# Fitting a minibinder to the loops of a bacterial cupin

This site on a bacterial cupin domain-containing protein poses a problem of mixed chemistry. It is built mostly from loops, where aromatic and aliphatic side chains sit among acids, lysines and exposed backbone. A binder has to cover the greasy patches while accommodating the polar groups beside them.

The target sequence: MYDFLTPEIKPIITASILKHAEGEKLFSPSQDITLKVSGVNSEFASTFEIGVPVGFDVGAHFHKRTEELFYVTSGKLLFMAFEPVEYTDNWFDWVGPNGERPVICEAGTLIHVPNYTPHAFANISNETARMVFQASPPPDHEEYFKGLIEILNSNSVVDSKSIEALRKKHDVHQITKLRFLDGHDTPDEKNFQ

The starting design, a helical minibinder of 63 residues: MLEVYERKDALTQAEKNRFYEFAEELYKEEFGDDDDADDQEFFKWYNKNLEEILEQFLEKLRQ

Structure prediction before any mutation:
């Protein structure tokens, strides 16, 4: 670290071609995360491949600085990206000002999330879903995921306050809680378009 | 109700960024600068006060 008395030294940015499954695997008990383009290797965006297990609900959240793109590559996810007219603990029931509702997003769906936009996804199907996720400008997402892994691995008991502090440090502002749905808590896909 | 969202959505992206920062400053002025504050509580307040926040922001833009 040598930047406080010298001109800013930018990382060396090189081209890459990564085939499916190539990249840095980041351990997460909730998602299968592969870093494809690091924020130190791109000035504009960081890019991940993500596998979302059955029943995982990331919870509604937003970012103050980061715009995001999601592209579903296999399976399907319930997704929302709008400011609801009423904030409750269950984003499955949220309605936006123009009647927006959560939507089933199948492979081939692109979701664009401006900064300050509440958004969420959940796998309410019976198979793992996969997507490409990109954040721009690149936040320190890799430091976020590494910090999350440390918290989850350091003790068997999840410390929600430490997770909230980590999230806020990395521009992740949680509105509803992360959870794993069981079969009785999983809504019917027919309730959504 | 829906009219306030339409007015907010008519802002440019640069104006929206400043609007959200302005809303956060108002919240901190009223409830204190607590980094541990629950973001759900901010959004509940924001939702209830959106029209007033927007009017104050728009008035500030004209200055």
């Amino acid at each position: 670290m040598y930047d406080f008395l010298t001109p800013e030294i930018k990382p060396i940015i090189t081209a890459s071609i990564l085939k499916h499954a190539e990249g840095e695997k980041l351990f997460s008990p909730s998602q299968d995360i592969t870093l494809k383009v690091s924020g130190v290797n791109s000035e504009f965006a960081s890019t991940f491949e993500i596998g979302v297990p059955v029943g995982f609900d990331v919870g509604a959240h937003f970012h103050k600085r980061t715009e995001e793109l999601f592209y579903v590559t296999s399976g399907k996810l319930l997704f929302m990206a709008f400011e609801p007219v009423e904030y409750t603990d269950n984003w499955f029931d949220w309605v936006g000002p123009n009647g927006e509702r959560p939507v089933i997003c199948e492979a081939g769906t692109l979701i664009h999330v401006p900064n300050y936009t509440p958004h969420a996804f959940a796998n309410i199907s019976n198979e793992t879903a996969r997507m490409v996720f990109q954040a721009s400008p690149p936040p320190d997402h890799e430091e976020y995921f590494k910090g999350l892994i440390e918290i989850l691995n350091s003790n068997s008991v999840v410390d929600s306050k430490s997770i909230e502090a980590l999230r806020k440090k990395h521009d992740v502002h949680q509105i509803t809680k992360l959870r794993f749905l069981d079969g009785h808590d999983t809504p019917d896909e027919k309730n959504f378009q | 109700m829906l009219e306030v969202y339409e007015r907010k959505d008519a802002l440019t992206q640069a104006e929206k960024n400043r609007f959200y920062e302005f809303a956060e400053e108002l919240y901190k002025e009223e409830f204190g600068d607590d980094d541990d504050a629950d973001d759900q509580e901010f959004f509940k307040w924001y939702n209830k006060n959106l029209e007033e926040i927007l009017e104050q922001f728009l008035e500030k833009l004209r200055q």

All the structures and binding effects here are computed, and none has been measured. Each design makes one mutation in the baseline, the best binder so far.

## 1. What does arginine do at position 46?

Tyr46Arg changes a residue on the binder's third helix that only grazes the target's Glu83. Predicted binding is stronger, and this design becomes the baseline.

Arg46 forms a salt bridge with Glu83 and a hydrogen bond to the target's Tyr87. A long, positive side chain probably makes better use of the nearby acid than a neutral ring does, although contacts also shift elsewhere.

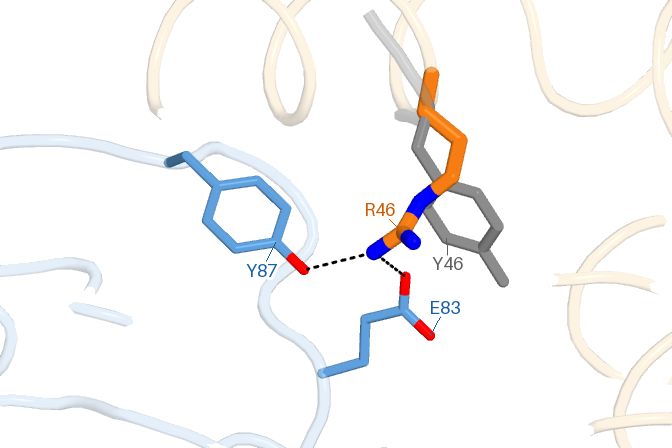
Tyr46Arg beside Glu83 and Tyr87, with the old side chain in gray, the new one in orange and target residues in blue. Only one of the repeated predictions is pictured each time, with dashes for its possible hydrogen bonds; the text follows the consensus of the predictions, so the two can differ.

## 2. Does the kind of positive charge matter at position 44?

Lys44, on the same helix, brushes the target's Tyr87. With Lys44Arg, predicted binding is essentially unchanged, so the lysine stays.

Arginine makes the same glancing contact, while the binder's Arg46 loses its hydrogen bond to Tyr87. Neither base seems to find much to hold here.

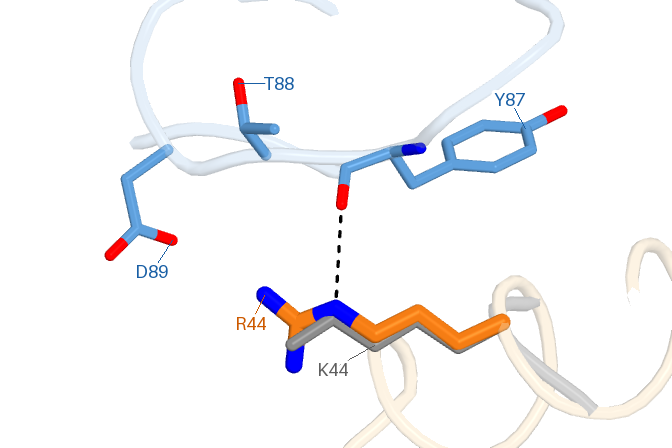
Lys44Arg near the target's Tyr87, Thr88 and Asp89.

## 3. How does tryptophan fare at position 8?

Lys8Trp replaces a first-helix lysine that makes a salt bridge with the target's Glu83. The mutation is expected to hurt badly and is dropped.

No reliable bound arrangement emerges, so there are no new contacts to inspect. The lost charge pair, the added bulk or both could be responsible.

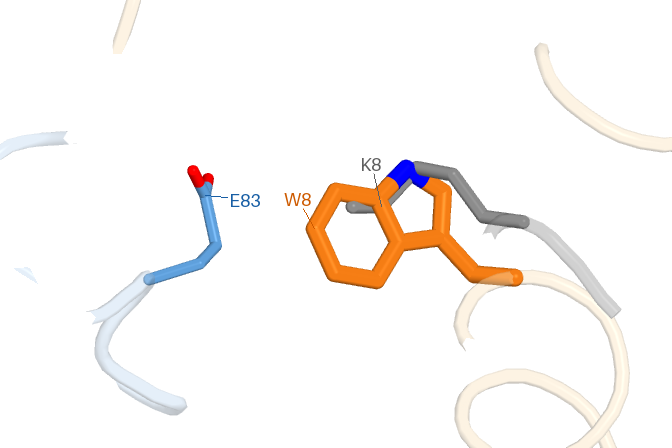
Lys8Trp with the target's Glu83.

## 4. What about phenylalanine at position 46?

Arg46Phe puts a nonpolar ring in place of the arginine that bonds to the target's Glu83 and Tyr87. It is predicted to impair binding, and arginine stays.

Phe46 only skims Glu83, much as the original tyrosine did. The likely cost is the salt bridge, which neither ring can make.

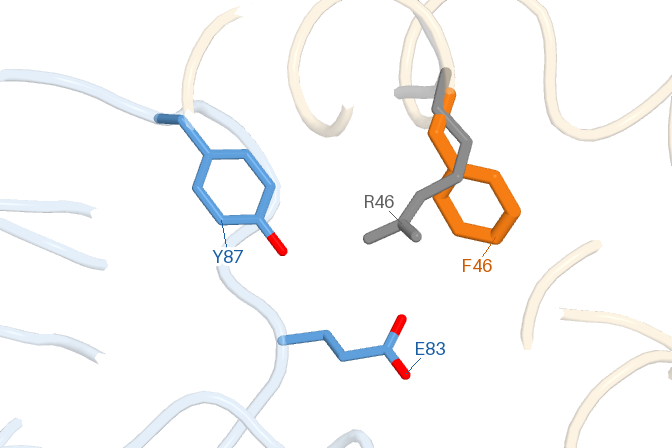
Arg46Phe beside the target's Glu83 and Tyr87.

## 5. And histidine at position 46?

Arg46His offers the target's Glu83 and Tyr87 a polar ring in place of their arginine partner. Predicted binding is weaker, so the baseline stands.

The placement of this binder is too uncertain to read contacts from. Histidine is shorter than arginine and mostly uncharged at neutral pH, which fits the idea that this position needs reach and positive charge.

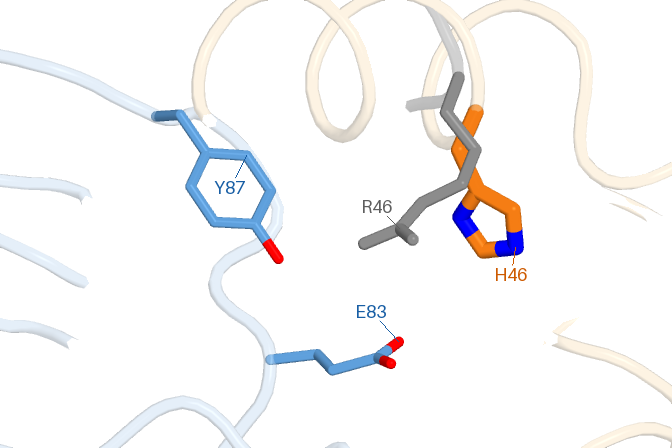
Arg46His with the target's Glu83 and Tyr87.

## 6. What happens with serine at position 24?

On the binder's second helix, Glu24 forms a salt bridge with the target's Lys64. Glu24Ser is predicted to impair binding severely and is set aside.

The complex has no dependable predicted geometry. Serine is short and neutral, so a plausible explanation is that Lys64 loses its partner.

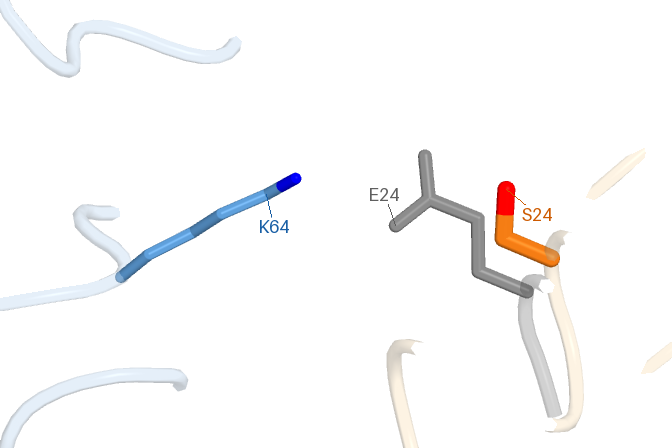
Glu24Ser with the target's Lys64.

## 7. What is the hydroxyl at position 20 worth?

Tyr20Phe removes the hydroxyl from a second-helix residue that hydrogen-bonds to the target's Glu83 and rests against its Tyr116. This is expected to hurt, and tyrosine remains.

Phe20 lies against the target's Phe62 and Tyr116 but cannot bond to Glu83. The binder's Asn17 and Arg46 lose hydrogen bonds too. Keeping a large ring near the acid without a polar tip may be the problem, rather than the missing bond alone.

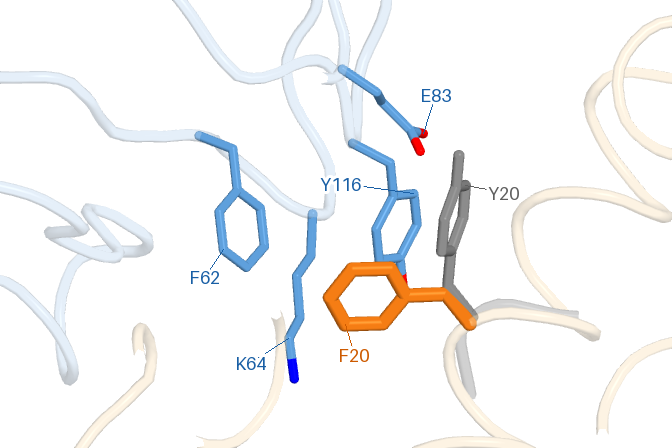
Tyr20Phe among the target's Phe62, Lys64, Glu83 and Tyr116.

## 8. Are the two acids interchangeable at position 24?

Glu24Asp keeps the negative charge that pairs with the target's Lys64 but shortens the side chain by one carbon. Predicted binding is weaker, and glutamate stays.

As with serine, the binder cannot be placed with confidence. The smaller penalty suggests that charge counts for something, but that the acid also needs glutamate's length.

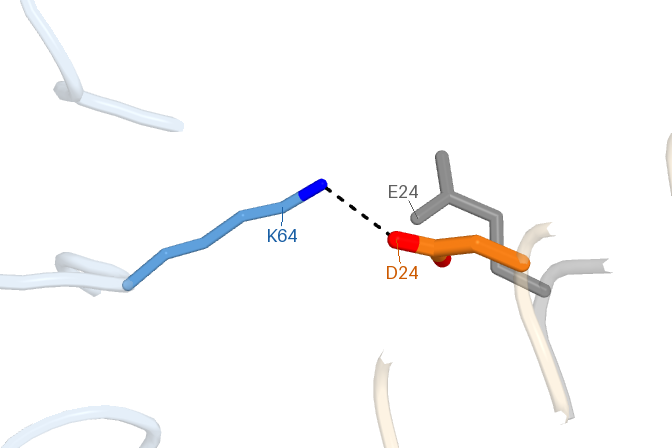
Glu24Asp with the target's Lys64.

## 9. How does leucine fare at position 40?

Gln40Leu makes a polar residue on the third helix hydrophobic. The glutamine hydrogen-bonds to the target's Asp89 and to the backbone of its Ile175. The mutation is expected to help, and it joins Arg46 in the baseline.

Leu40 settles against the target's Tyr87, Thr88 and Asp89. Hydrogen bonds at a surface compete with water, so covering this stretch of loop may be worth more than the bonds given up.

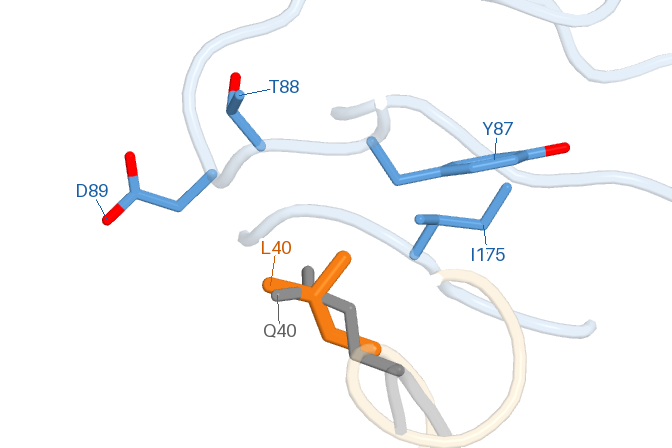
Gln40Leu among the target's Tyr87, Thr88, Asp89 and Ile175.

## 10. What does leucine do at position 47?

Asn47Leu makes a similar swap two turns along the helix, where asparagine bonds to the backbone of the target's Val85 and leans on Tyr87. Predicted binding is much weaker, so asparagine stays.

Leu47 touches Val85, Glu86 and Tyr87, but the backbone bond is gone, as is the bond from the binder's Tyr20 to Glu83. Leucine probably covers a polar backbone group without satisfying it, and may nudge the binder out of position.

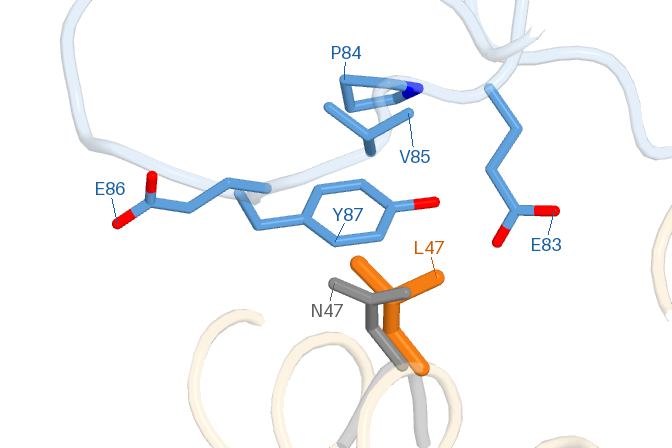
Asn47Leu beside the target's loop from Glu83 to Tyr87.

## 11. What does tyrosine do at position 39?

Asp39Tyr replaces a third-helix acid that pairs with the target's Lys168 but also sits near the like-charged Glu164. It is predicted to improve binding and is carried into the baseline.

Tyr39 nestles against the target's Phe62, His173 and Ile175, and hydrogen-bonds to His173. Nearby, the binder's Leu40 gains contact with Ile175, and Asn47 adds a bond to the backbone of Pro84. Better packing and relief from charge repulsion could both contribute.

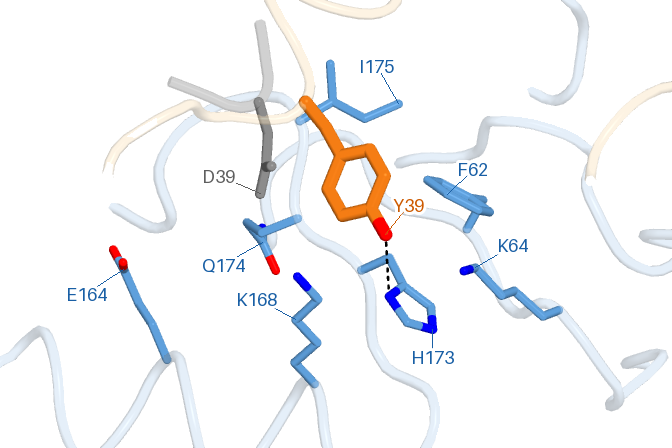
Asp39Tyr with target residues including Phe62, Glu164, Lys168, His173 and Ile175.

## 12. Does ring size matter at position 5?

Tyr5Trp enlarges a first-helix aromatic that lies on the target's Val85 and Pro97. Predicted binding stays about level, and tyrosine is kept.

Trp5 holds both contacts and also reaches Glu83. Tyrosine apparently covers the useful surface already.

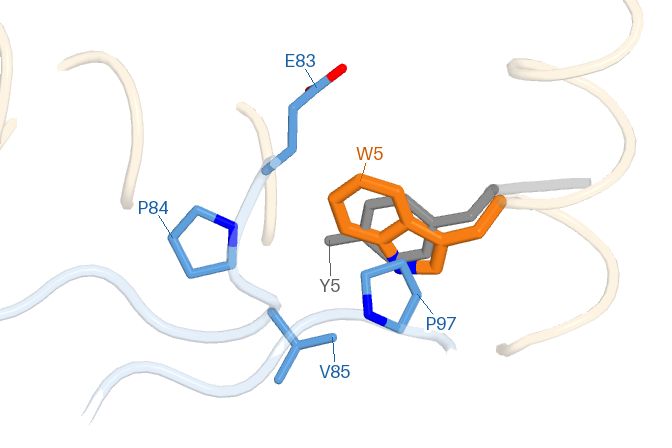
Tyr5Trp near the target's Glu83, Pro84, Val85 and Pro97.

## 13. What about glutamine at position 18?

Arg18Gln removes a charge from a second-helix position that has no consistent contact with the target. It is expected to make little difference and is not adopted.

Glutamine finds no lasting partner either, as suits a position outside the interface.

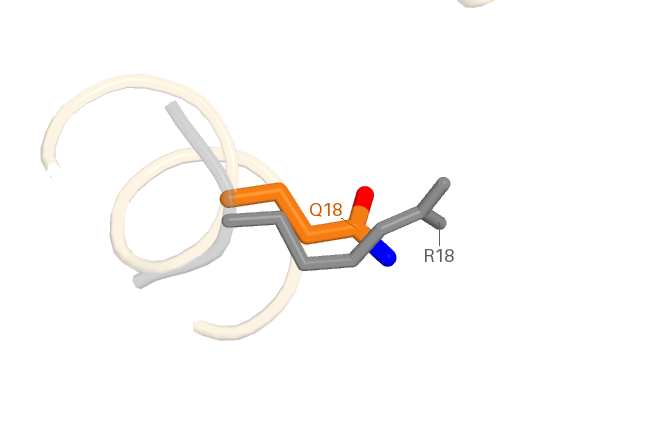
Arg18Gln, with no target residue close enough to draw.

## 14. What happens with alanine at position 20?

Tyr20Ala trims away the ring that now packs against the target's Glu83 and Tyr116, along with its hydrogen bond to Glu83. Predicted binding is about the same, and the baseline keeps tyrosine.

Ala20 still touches Tyr116, and the binder's Tyr39 switches its hydrogen bond from His173 to the target's Lys64. The bond to Glu83 therefore looks dispensable here. The contacts do not fully explain why alanine is tolerated when phenylalanine is not, and the two are tested on different baselines.

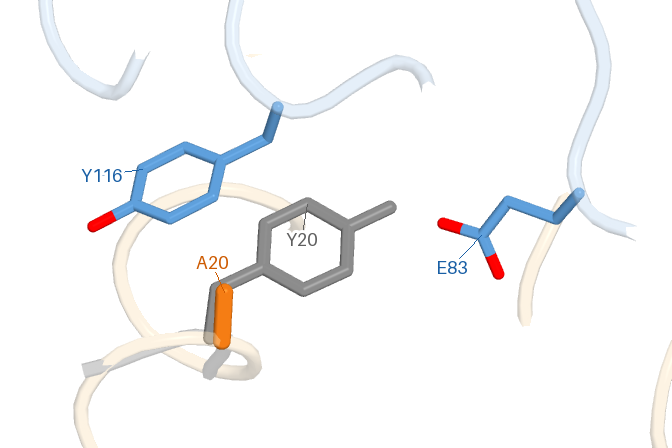
Tyr20Ala beside the target's Glu83 and Tyr116.

## 15. How does glutamine fare at position 43?

Phe43Gln puts an amide on the third helix where a ring touches the target's Phe62, Tyr87 and Ile175. The change is expected to hurt and is discarded.

Gln43 keeps Tyr87 and Ile175 but misses Phe62. Hydrogen bonds gained elsewhere apparently fail to make up for the loss of a ring that spans the patch.

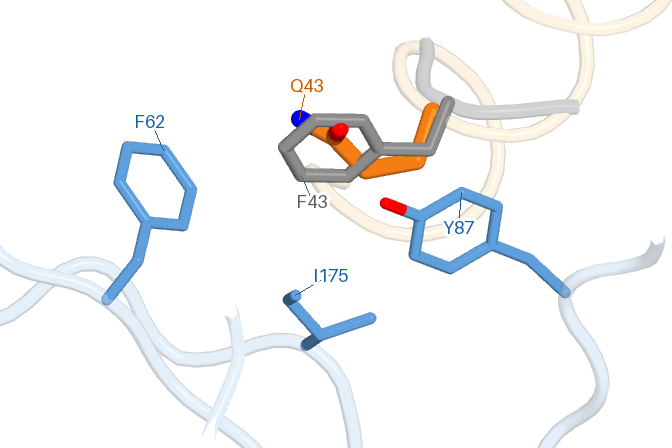
Phe43Gln among the target's Phe62, Tyr87 and Ile175.

## 16. And isoleucine at position 43?

Phe43Ile offers the target's Phe62, Tyr87 and Ile175 a branched hydrophobic side chain in place of the ring. Predicted binding is far weaker, so phenylalanine remains.

Ile43 misses Ile175. The binder's Leu40 also slips off Tyr87 and Thr88, and Tyr39 loses its bond to His173. Since isoleucine does worse than polar glutamine, shape and reach probably matter beyond hydrophobicity.

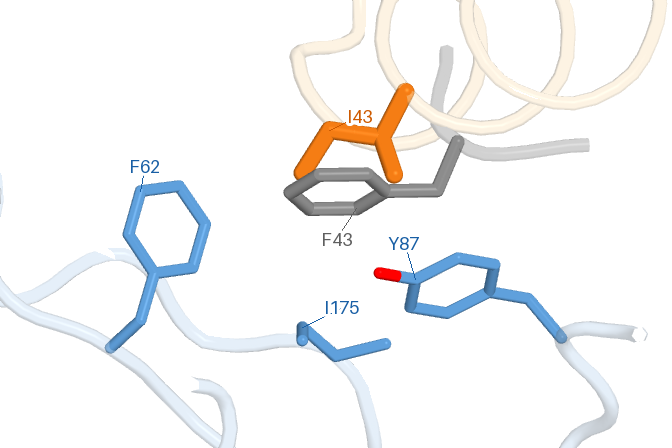
Phe43Ile among the target's Phe62, Tyr87 and Ile175.

## 17. What does serine do at position 1?

Met1Ser alters the binder's N-terminal residue, which makes no persistent contact with the target. Predicted binding hardly moves, and methionine stays.

Serine likewise stays clear of the target, so its chemistry has little to act on.

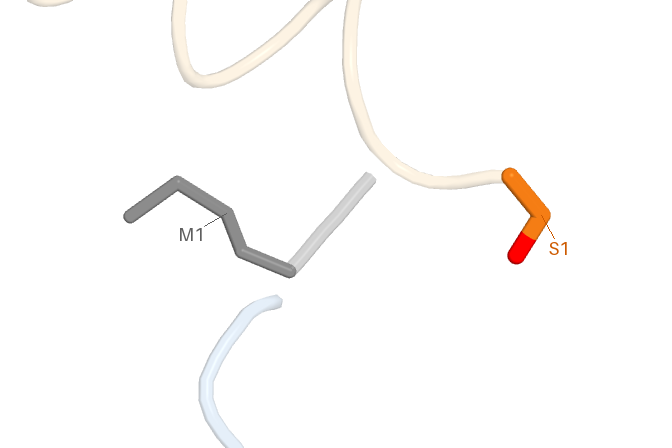
Met1Ser, with the old binder overlaid on the new pose and no target residue near enough to draw.

## What the target wants

The best design overall is design 11, which combines Tyr46Arg, Gln40Leu and Asp39Tyr. Its predicted binding is much stronger than that of the starting design, and its interface is modelled with confidence.

The final sequence: MLEVYERKDALTQAEKNRFYEFAEELYKEEFGDDDDADYLEFFKWRNKNLEEILEQFLEKLRQ

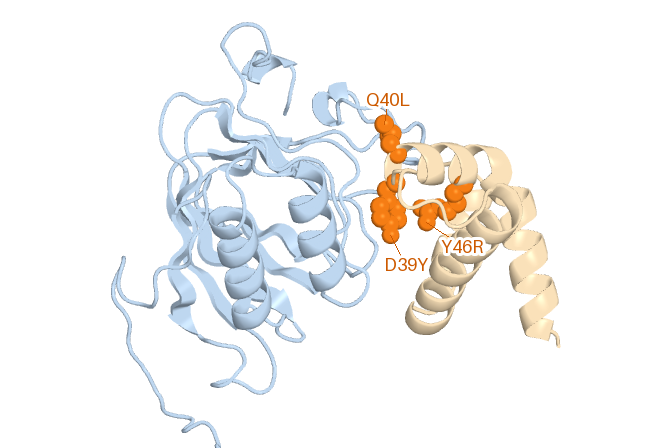
The final complex, with the target in pale blue, the binder in pale orange and the side chains that differ from the start as orange spheres.

The predictions favor a hydrophobic cluster on the binder's third helix. Phe43 spans the target's Phe62, Tyr87 and Ile175, flanked by Tyr39, a ring that can also bond to His173, and by Leu40 against the loop from Tyr87 to Asp89.

Around that cluster they favor specific polar partners. The binder's Lys8 and Arg46 offer long, positive side chains to the target's Glu83, Glu24 offers a full-length acid to Lys64, and Asn47 offers an amide to the backbone of Pro84 and Val85. Binder positions 1, 5, 18 and 44 tolerate the changes tried, while position 20 accepts tyrosine or alanine.

The predictions argue against replacing the binder's Lys8 or Arg46 with rings, shortening Glu24, putting phenylalanine at position 20 or leucine at position 47, and giving up the ring of Phe43.